The target is the bacterial large ribosomal subunit protein uL23.

Target sequence: MRDLFAILRTARITEKATMLREKNQYLFDVDPKATKIDVKKAVEKAFGKKVLKVNLFNVRPKTKWSRMGRPGKTSRIKRAVVQLAPGEKIDIMV

Starting antibody Fv: VH: QVQLVQSGAEVKKPGSSVKVSCKASGGTFTTYADHWVRQAPGQGLEWIGKIFEKFGGRNYNQKFKGRATITADKSTSTAYMELSSLRSEDTAVYYCAREMGGDGDGFAYWGQGTLVTVSS VL: QIQLTQSPSSLSASVGDRVTITCSASSSVSYMYWYQQKPGKAPKAWIYYTNKLHSGVPSRFSGSGSGTDYTLTISSLQPEDFATYYCQQEDNGPYTFGGGTKVEIK

The two are predicted to dock like this:
Amino acid sequence: MRDLFAILRTARITEKATMLREKNQYLFDVDPKATKIDVKKAVEKAFGKKVLKVNLFNVRPKTKWSRMGRPGKTSRIKRAVVQLAPGEKIDIMV
Amino acid sequence: QVQLVQSGAEVKKPGSSVKVSCKASGGTFTTYADHWVRQAPGQGLEWIGKIFEKFGGRNYNQKFKGRATITADKSTSTAYMELSSLRSEDTAVYYCAREMGGDGDGFAYWGQGTLVTVSS
Amino acid sequence: QIQLTQSPSSLSASVGDRVTITCSASSSVSYMYWYQQKPGKAPKAWIYYTNKLHSGVPSRFSGSGSGTDYTLTISSLQPEDFATYYCQQEDNGPYTFGGGTKVEIK
Repeated sequence: MRDLFAILRTARITEKATMLREKNQYLFDVDPKATKIDVKKAVEKAFGKKVLKVNLFNVRPKTKWSRMGRPGKTSRIKRAVVQLAPGEKIDIMV
Repeated sequence: QVQLVQSGAEVKKPGSSVKVSCKASGGTFTTYADHWVRQAPGQGLEWIGKIFEKFGGRNYNQKFKGRATITADKSTSTAYMELSSLRSEDTAVYYCAREMGGDGDGFAYWGQGTLVTVSS
Repeated sequence: QIQLTQSPSSLSASVGDRVTITCSASSSVSYMYWYQQKPGKAPKAWIYYTNKLHSGVPSRFSGSGSGTDYTLTISSLQPEDFATYYCQQEDNGPYTFGGGTKVEIK
């Protein structure tokens, strides 16, 4: 059984993420190996809120340094847009 | 191994508030959620709410409709549950319980309980 | 909110008996969790993910079920098994417990 508490890595608080929350959508960075089902279960377990839909996409972070030595680590960032059921909200702390 | 130690028993008057603490020791780097569950004398278990450590997200049983407030202080490894506008039917043993990700899922660790008595 | 109905609410049994406790959910859940509680003590985690025993739980305990119907079974009741058993779901908030099944000595 995958550790569902470890699936959700970071809740995004950017301006784009804030605009999505107006549409009852929540943006998370997730385990690169996570599936839609994993993310759905993880959000439901962590917050006790029903998830209607999960969309996943990959974000490639920019290389942080020149090619003089070993390139900076390029870690895949998998990101999820999580749509909650009507009337469900997640209170992610400021 | 995590141990949860709760604050002592309290006697309260109707209309007042109570704040129960739950101090954790033996912490790990694993992600967890802290839950509060109560048990009236001779009755079953009733879930009050939780706080998810990683994001501070809170979720409450609607029955407690704004009366319950769950917080945590990471610097002291202590979770708190405050229940306001107390009534006699709030007399119960209040437990904190920790849900861990990974091995032994569910409410794996429980505090010893805090008796809250609400009487005139 | 998912309601959990445990049956029976209490039972009397002798040492060595096979005991089965049921837990019915008002709608489908993915897993059932079970807790043992003795008088004056906090509950103890007993079974997780429907059928997995927590550390230190004797192998005479087993769990099974799916969907809405779940069971906890004690294959041969021992004196230390006299307690109240609660089922619990965490699929949807609020999390809910069954009303408990008290297992008493006959």

All structures and binding effects here are computed estimates that only experiments could confirm.

The first trial changed F to N at heavy position 55 and D to E at light position 91, numbering each chain sequentially. Heavy F55 had rested against target L8, T10, A11 and F47 and shared a backbone hydrogen bond with M93, while light D91 had no consistent contact. Put simply, the pair made the binder stick less tightly in the predictions, so the starting design remained the current lead. The variant could not be placed reliably, perhaps because a small, polar asparagine cannot cover that largely hydrophobic patch, though neither change was tested alone.

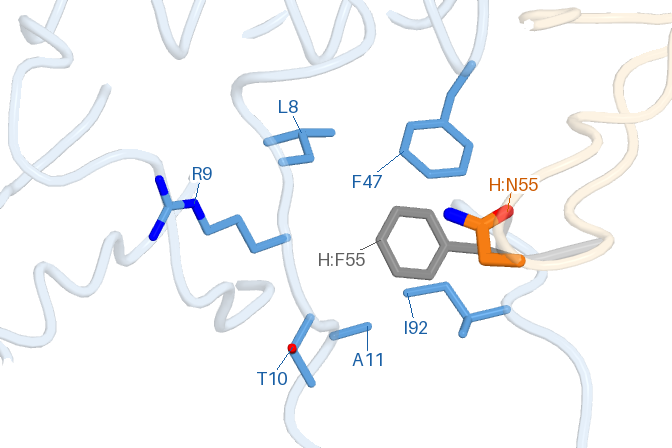
F to N at heavy position 55, overlaid on the earlier pose near target L8, T10, A11 and F47, with the old side chain gray, the new one orange and the target blue. In every panel, a dashed line is a polar contact in that particular model; only those that persist from model to model count as bonds in the text.

Next came G to A at heavy position 57 and G to Y at light position 93. The heavy glycine had grazed target F47 and D91, and the light one had no regular partner. Where both changes were made, predicted affinity climbed, and this became the current lead. Heavy A57 packed against target F47, light Y93 lay against G48 and hydrogen-bonded to the K45 backbone, and heavy N59 gained a bond to the F47 backbone. Both new side chains probably filled unused space.

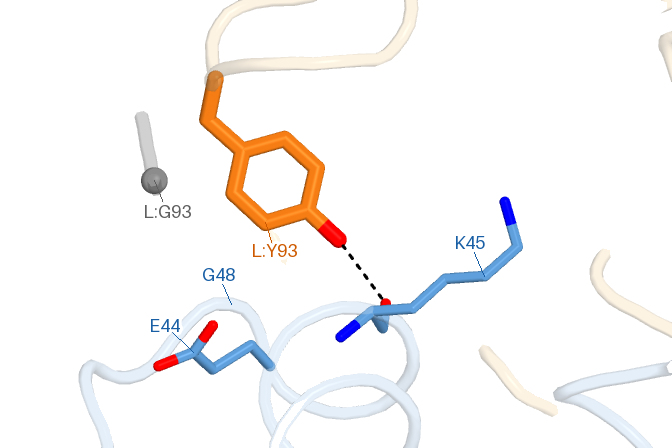
G to Y at light position 93, beside target E44, K45 and G48.

The third trial changed E to W at heavy position 99, which had touched target F5 and formed a salt bridge with K45. This binder was predicted to bind far worse and was dropped. No dependable binding arrangement emerged. Tryptophan cannot pair with lysine's charge, and its bulk may have crowded the site.

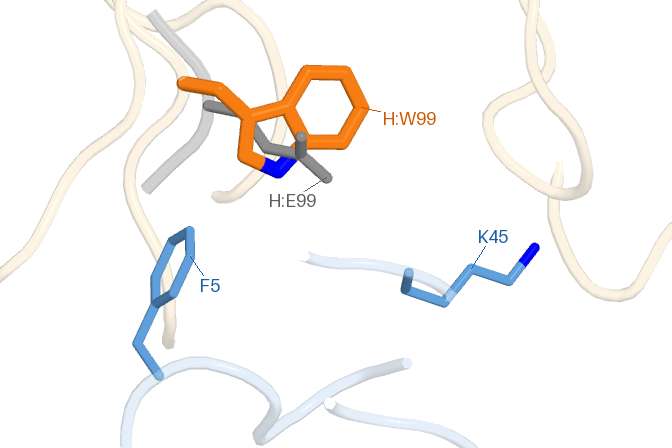
E to W at heavy position 99, with target F5 and K45.

K to V at heavy position 50 replaced a lysine that had hydrogen-bonded to the target's K45 backbone. For this binder, the change greatly hindered modelled binding and was not kept. Valine made no lasting contact, and heavy E99 lost its hold on target F5 and K45, suggesting that the lysine also supported neighbouring interactions.

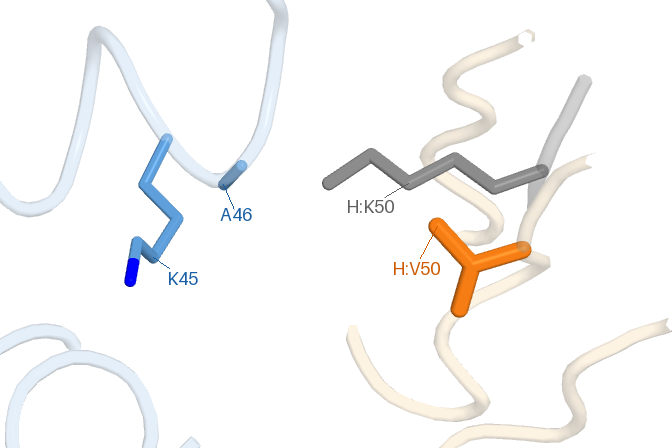
K to V at heavy position 50, with target K45 and A46.

The fifth trial changed N to V at heavy position 59, where asparagine had bonded to the target's F47 backbone. For this variant, computed binding strength grew, making it the current lead. Valine settled against target F47 and G48, and light Y93 and Y95 gained contacts with K45, although heavy K54 let go of R9. Nonpolar packing apparently suited this spot better than the hydrogen bond.

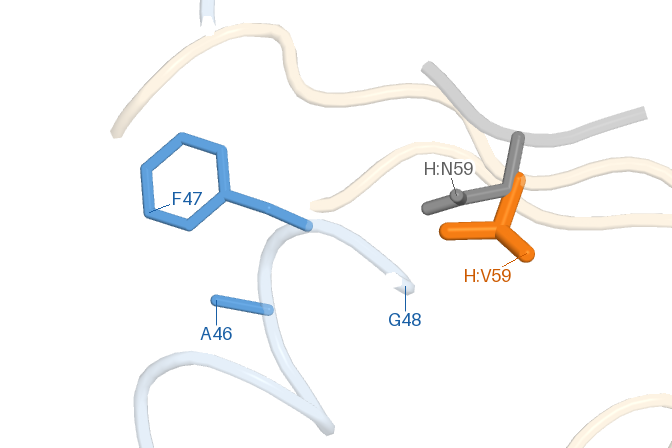
N to V at heavy position 59, beside target A46, F47 and G48.

F to R at heavy position 29 altered a residue with no stable target contact. Put simply, the binder was expected to stick about as before, and the current lead stood. Arginine also stayed clear of the target, which likely explains the result, though heavy K54 regained its contacts with target R9.

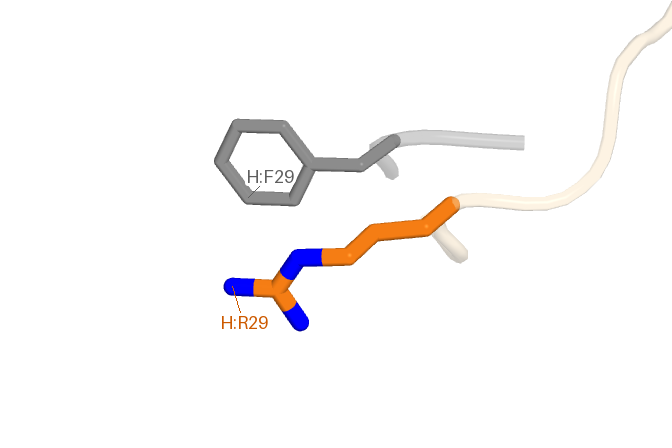
F to R at heavy position 29, with no target residue near enough to show.

The seventh trial changed K to V at heavy position 54, whose lysine had hydrogen-bonded to the target's L8 backbone. With this change, predicted affinity fell sharply, so lysine stayed. The complex's geometry became uncertain, plausibly because valine's short side chain cannot donate that bond.

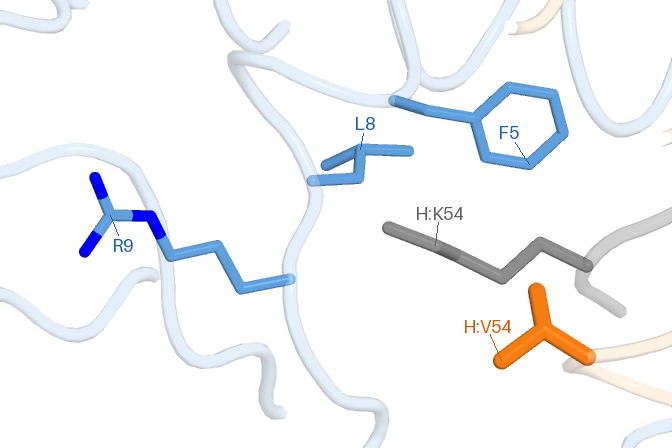
K to V at heavy position 54, with target F5, L8 and R9.

Then came A to R at heavy position 57, where alanine had sat against target F47. It made the binder bind far worse in the predictions and was discarded. There was no trustworthy placement to inspect, but a long, charged arginine probably did not fit where a methyl group had.

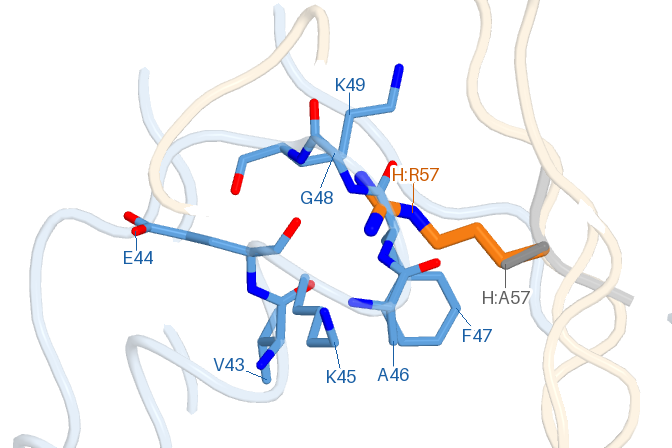
A to R at heavy position 57, overlaid on the earlier pose beside target V43 through K49.

The ninth trial changed K to E at heavy position 54, again replacing the partner of the target's L8 backbone. For this binder, glutamate severely hindered predicted binding and was set aside. The binding mode was left unresolved. Like valine, charged glutamate offers no side-chain donor for a backbone carbonyl, which may explain both results.

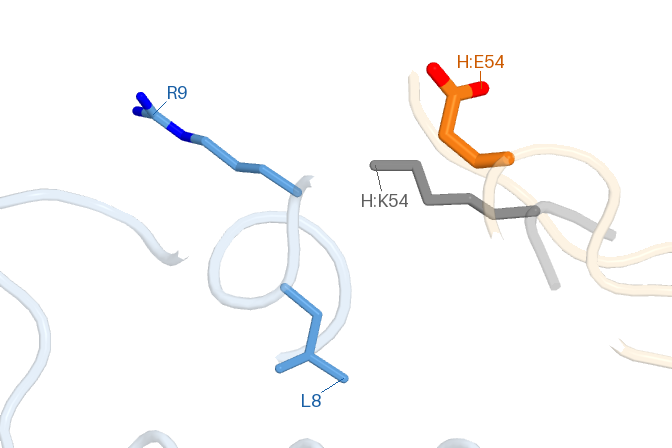
K to E at heavy position 54, with target L8 and R9.

The tenth trial combined Y to R at light position 31 with E to L at light position 90. The tyrosine had brushed target M1, and the glutamate had formed a salt bridge with K45. For this variant, modelled binding strength grew, and both changes entered the current lead. Light R31 had no persistent contact, light L90 only skimmed target K45, and heavy D103 now packed against L4. Burying one fewer acid may have outweighed the lost salt bridge, but neither change can be credited alone.

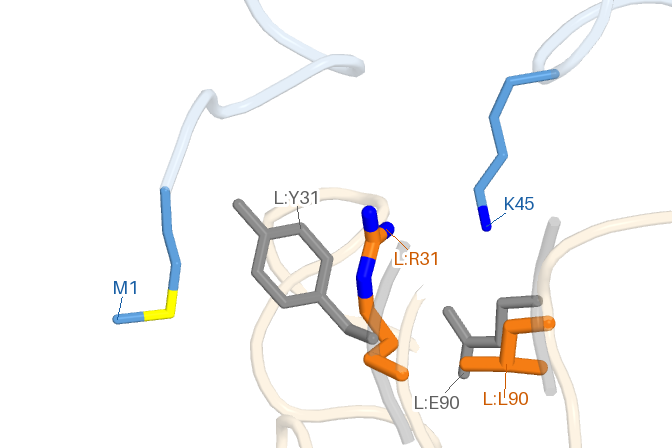
E to L at light position 90 and Y to R at light position 31, with target M1 and K45.

Y to A at light position 49 replaced a ring that had leaned on target M1. Put simply, the binder was predicted to stick about as tightly, so the current lead was unchanged. Alanine no longer held M1, suggesting that this contact contributed little.

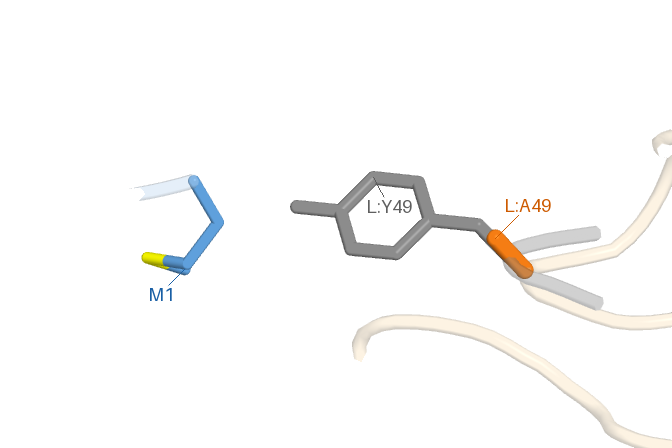
Y to A at light position 49, with target M1.

The twelfth trial paired T to Y at heavy position 31 with L to D at light position 90. The old residues had lightly touched target F5 and K45, respectively. Where these changes were made, computed affinity slipped, and neither was kept. Heavy Y31 packed against target F5 and A6, and light D90 formed a salt bridge with K45, but heavy D103 lost L4. The cost of burying an acid could again be responsible, though so could the tyrosine.

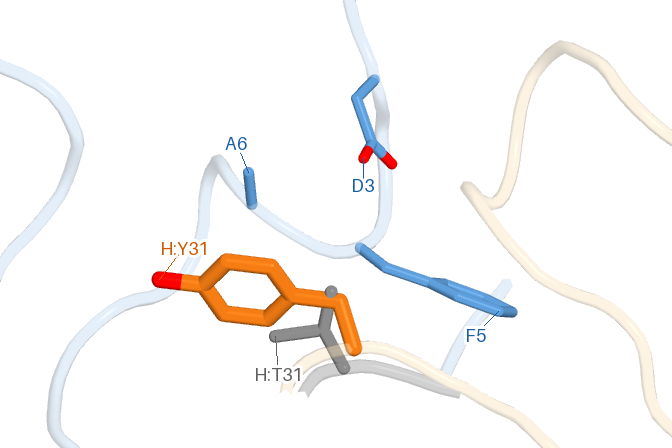
T to Y at heavy position 31, near target D3, F5 and A6.

T to W at heavy position 31 replaced the same threonine at the edge of target F5. The binder was predicted to bind much the same, and threonine stayed. Tryptophan packed against F5 and heavy K54 bonded to that residue's backbone, while heavy F55 lost target A11. The gains and loss may have cancelled.

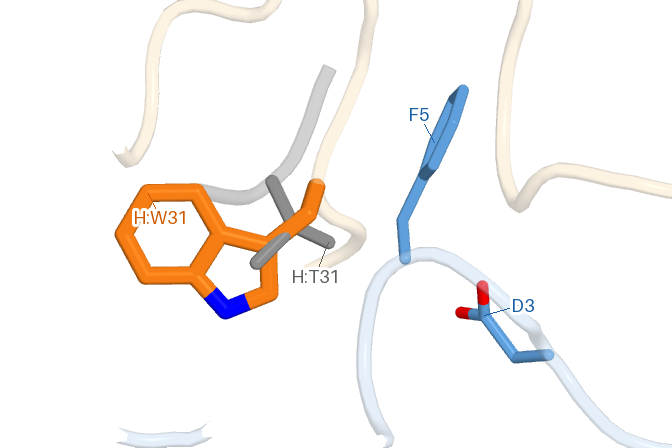
T to W at heavy position 31, near target D3 and F5.

The fourteenth trial changed F to L at heavy position 52 and Y to L at light position 93. The phenylalanine had contacted target F5 and A46, while the tyrosine had covered K45 and G48 and bonded to the K45 backbone. For this binder, the pair strongly hindered modelled binding and was rejected. Heavy L52 met target F5 and F47, and light L93 made only glancing contacts. The binder shifted, gaining backbone bonds to target R9, D91 and M93 but losing those from heavy K50 to K45 and heavy K54 to L8. One or both rings probably helped set its orientation.

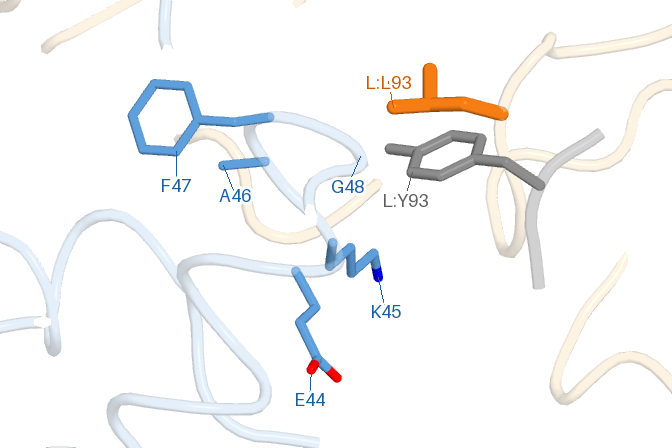
Y to L at light position 93, beside target E44 through G48.

Next, F to Y at heavy position 52 came with Y to F at light position 95. Heavy F52 had rested on target F5 and A46, and light Y95 had hydrogen-bonded to K45. For this variant, predicted binding strength shrank, and the current lead held. Heavy Y52 kept the packing and added a bond to the target's F5 backbone, while light F95 scarcely reached K45. The lost hydroxyl may have mattered more than the added one, but their effects were not separated.

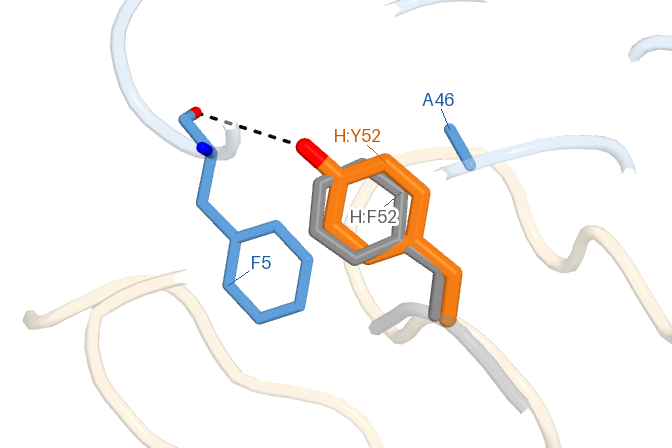
F to Y at heavy position 52, with target F5 and A46.

The sixteenth trial changed G to S at heavy position 102, where glycine had loosely bordered target R2, D3, L4, F5 and K45. This made the binder bind worse in the predictions, so glycine stayed. Serine only grazed target D3, and heavy D103 lost its packing on L4. The loop may need glycine's flexibility or small size.

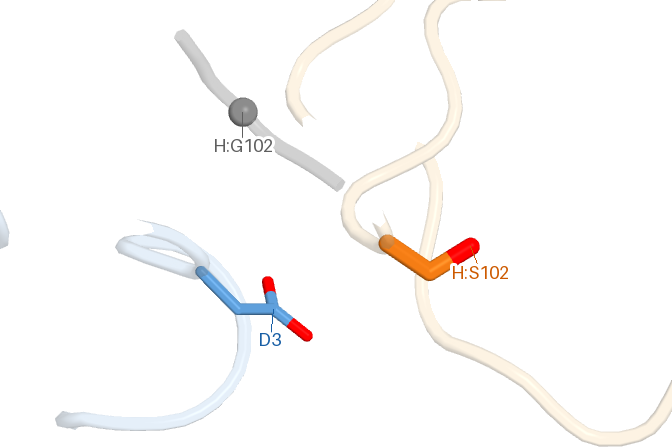
G to S at heavy position 102 near target D3, with the old binder overlaid on the new pose.

The best design came from the tenth trial and was predicted to bind far better than the start. It carried G to A at heavy position 57, N to V at heavy position 59, Y to R at light position 31, E to L at light position 90 and G to Y at light position 93.

Final design: VH: QVQLVQSGAEVKKPGSSVKVSCKASGGTFTTYADHWVRQAPGQGLEWIGKIFEKFGARVYNQKFKGRATITADKSTSTAYMELSSLRSEDTAVYYCAREMGGDGDGFAYWGQGTLVTVSS VL: QIQLTQSPSSLSASVGDRVTITCSASSSVSRMYWYQQKPGKAPKAWIYYTNKLHSGVPSRFSGSGSGTDYTLTISSLQPEDFATYYCQQLDNYPYTFGGGTKVEIK

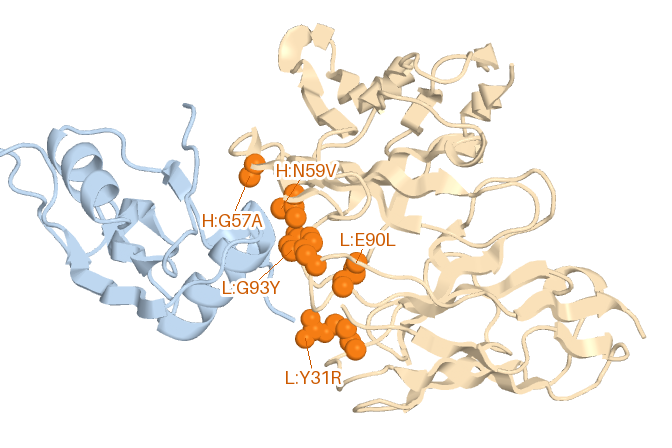
The final complex, with the target pale blue, the binder pale orange and side chains that differ from the start as orange spheres.

Against this target, the predictions favor close nonpolar packing around F5 and F47. That means heavy A33 and F52 on target F5, an aromatic ring at heavy 55 across L8, T10, A11 and F47, and compact side chains at heavy 57 and 59 beside F47. They also favor lysines at heavy 50 and 54 to reach the target's backbone. Target K45 appears best served by an acid at heavy 99, tyrosines at light 93 and 95, and possibly a nonpolar residue at light 90, although those light positions were only varied in paired changes. Glycine at heavy 102 seems to help heavy D103 reach target L4.

The predictions argue against replacing those lysines or heavy E99, trading the central rings for smaller side chains, or putting a long, charged residue at heavy 57. Heavy 29 and light 49 look tolerant, and larger rings at heavy 31 added contacts without any predicted gain in binding.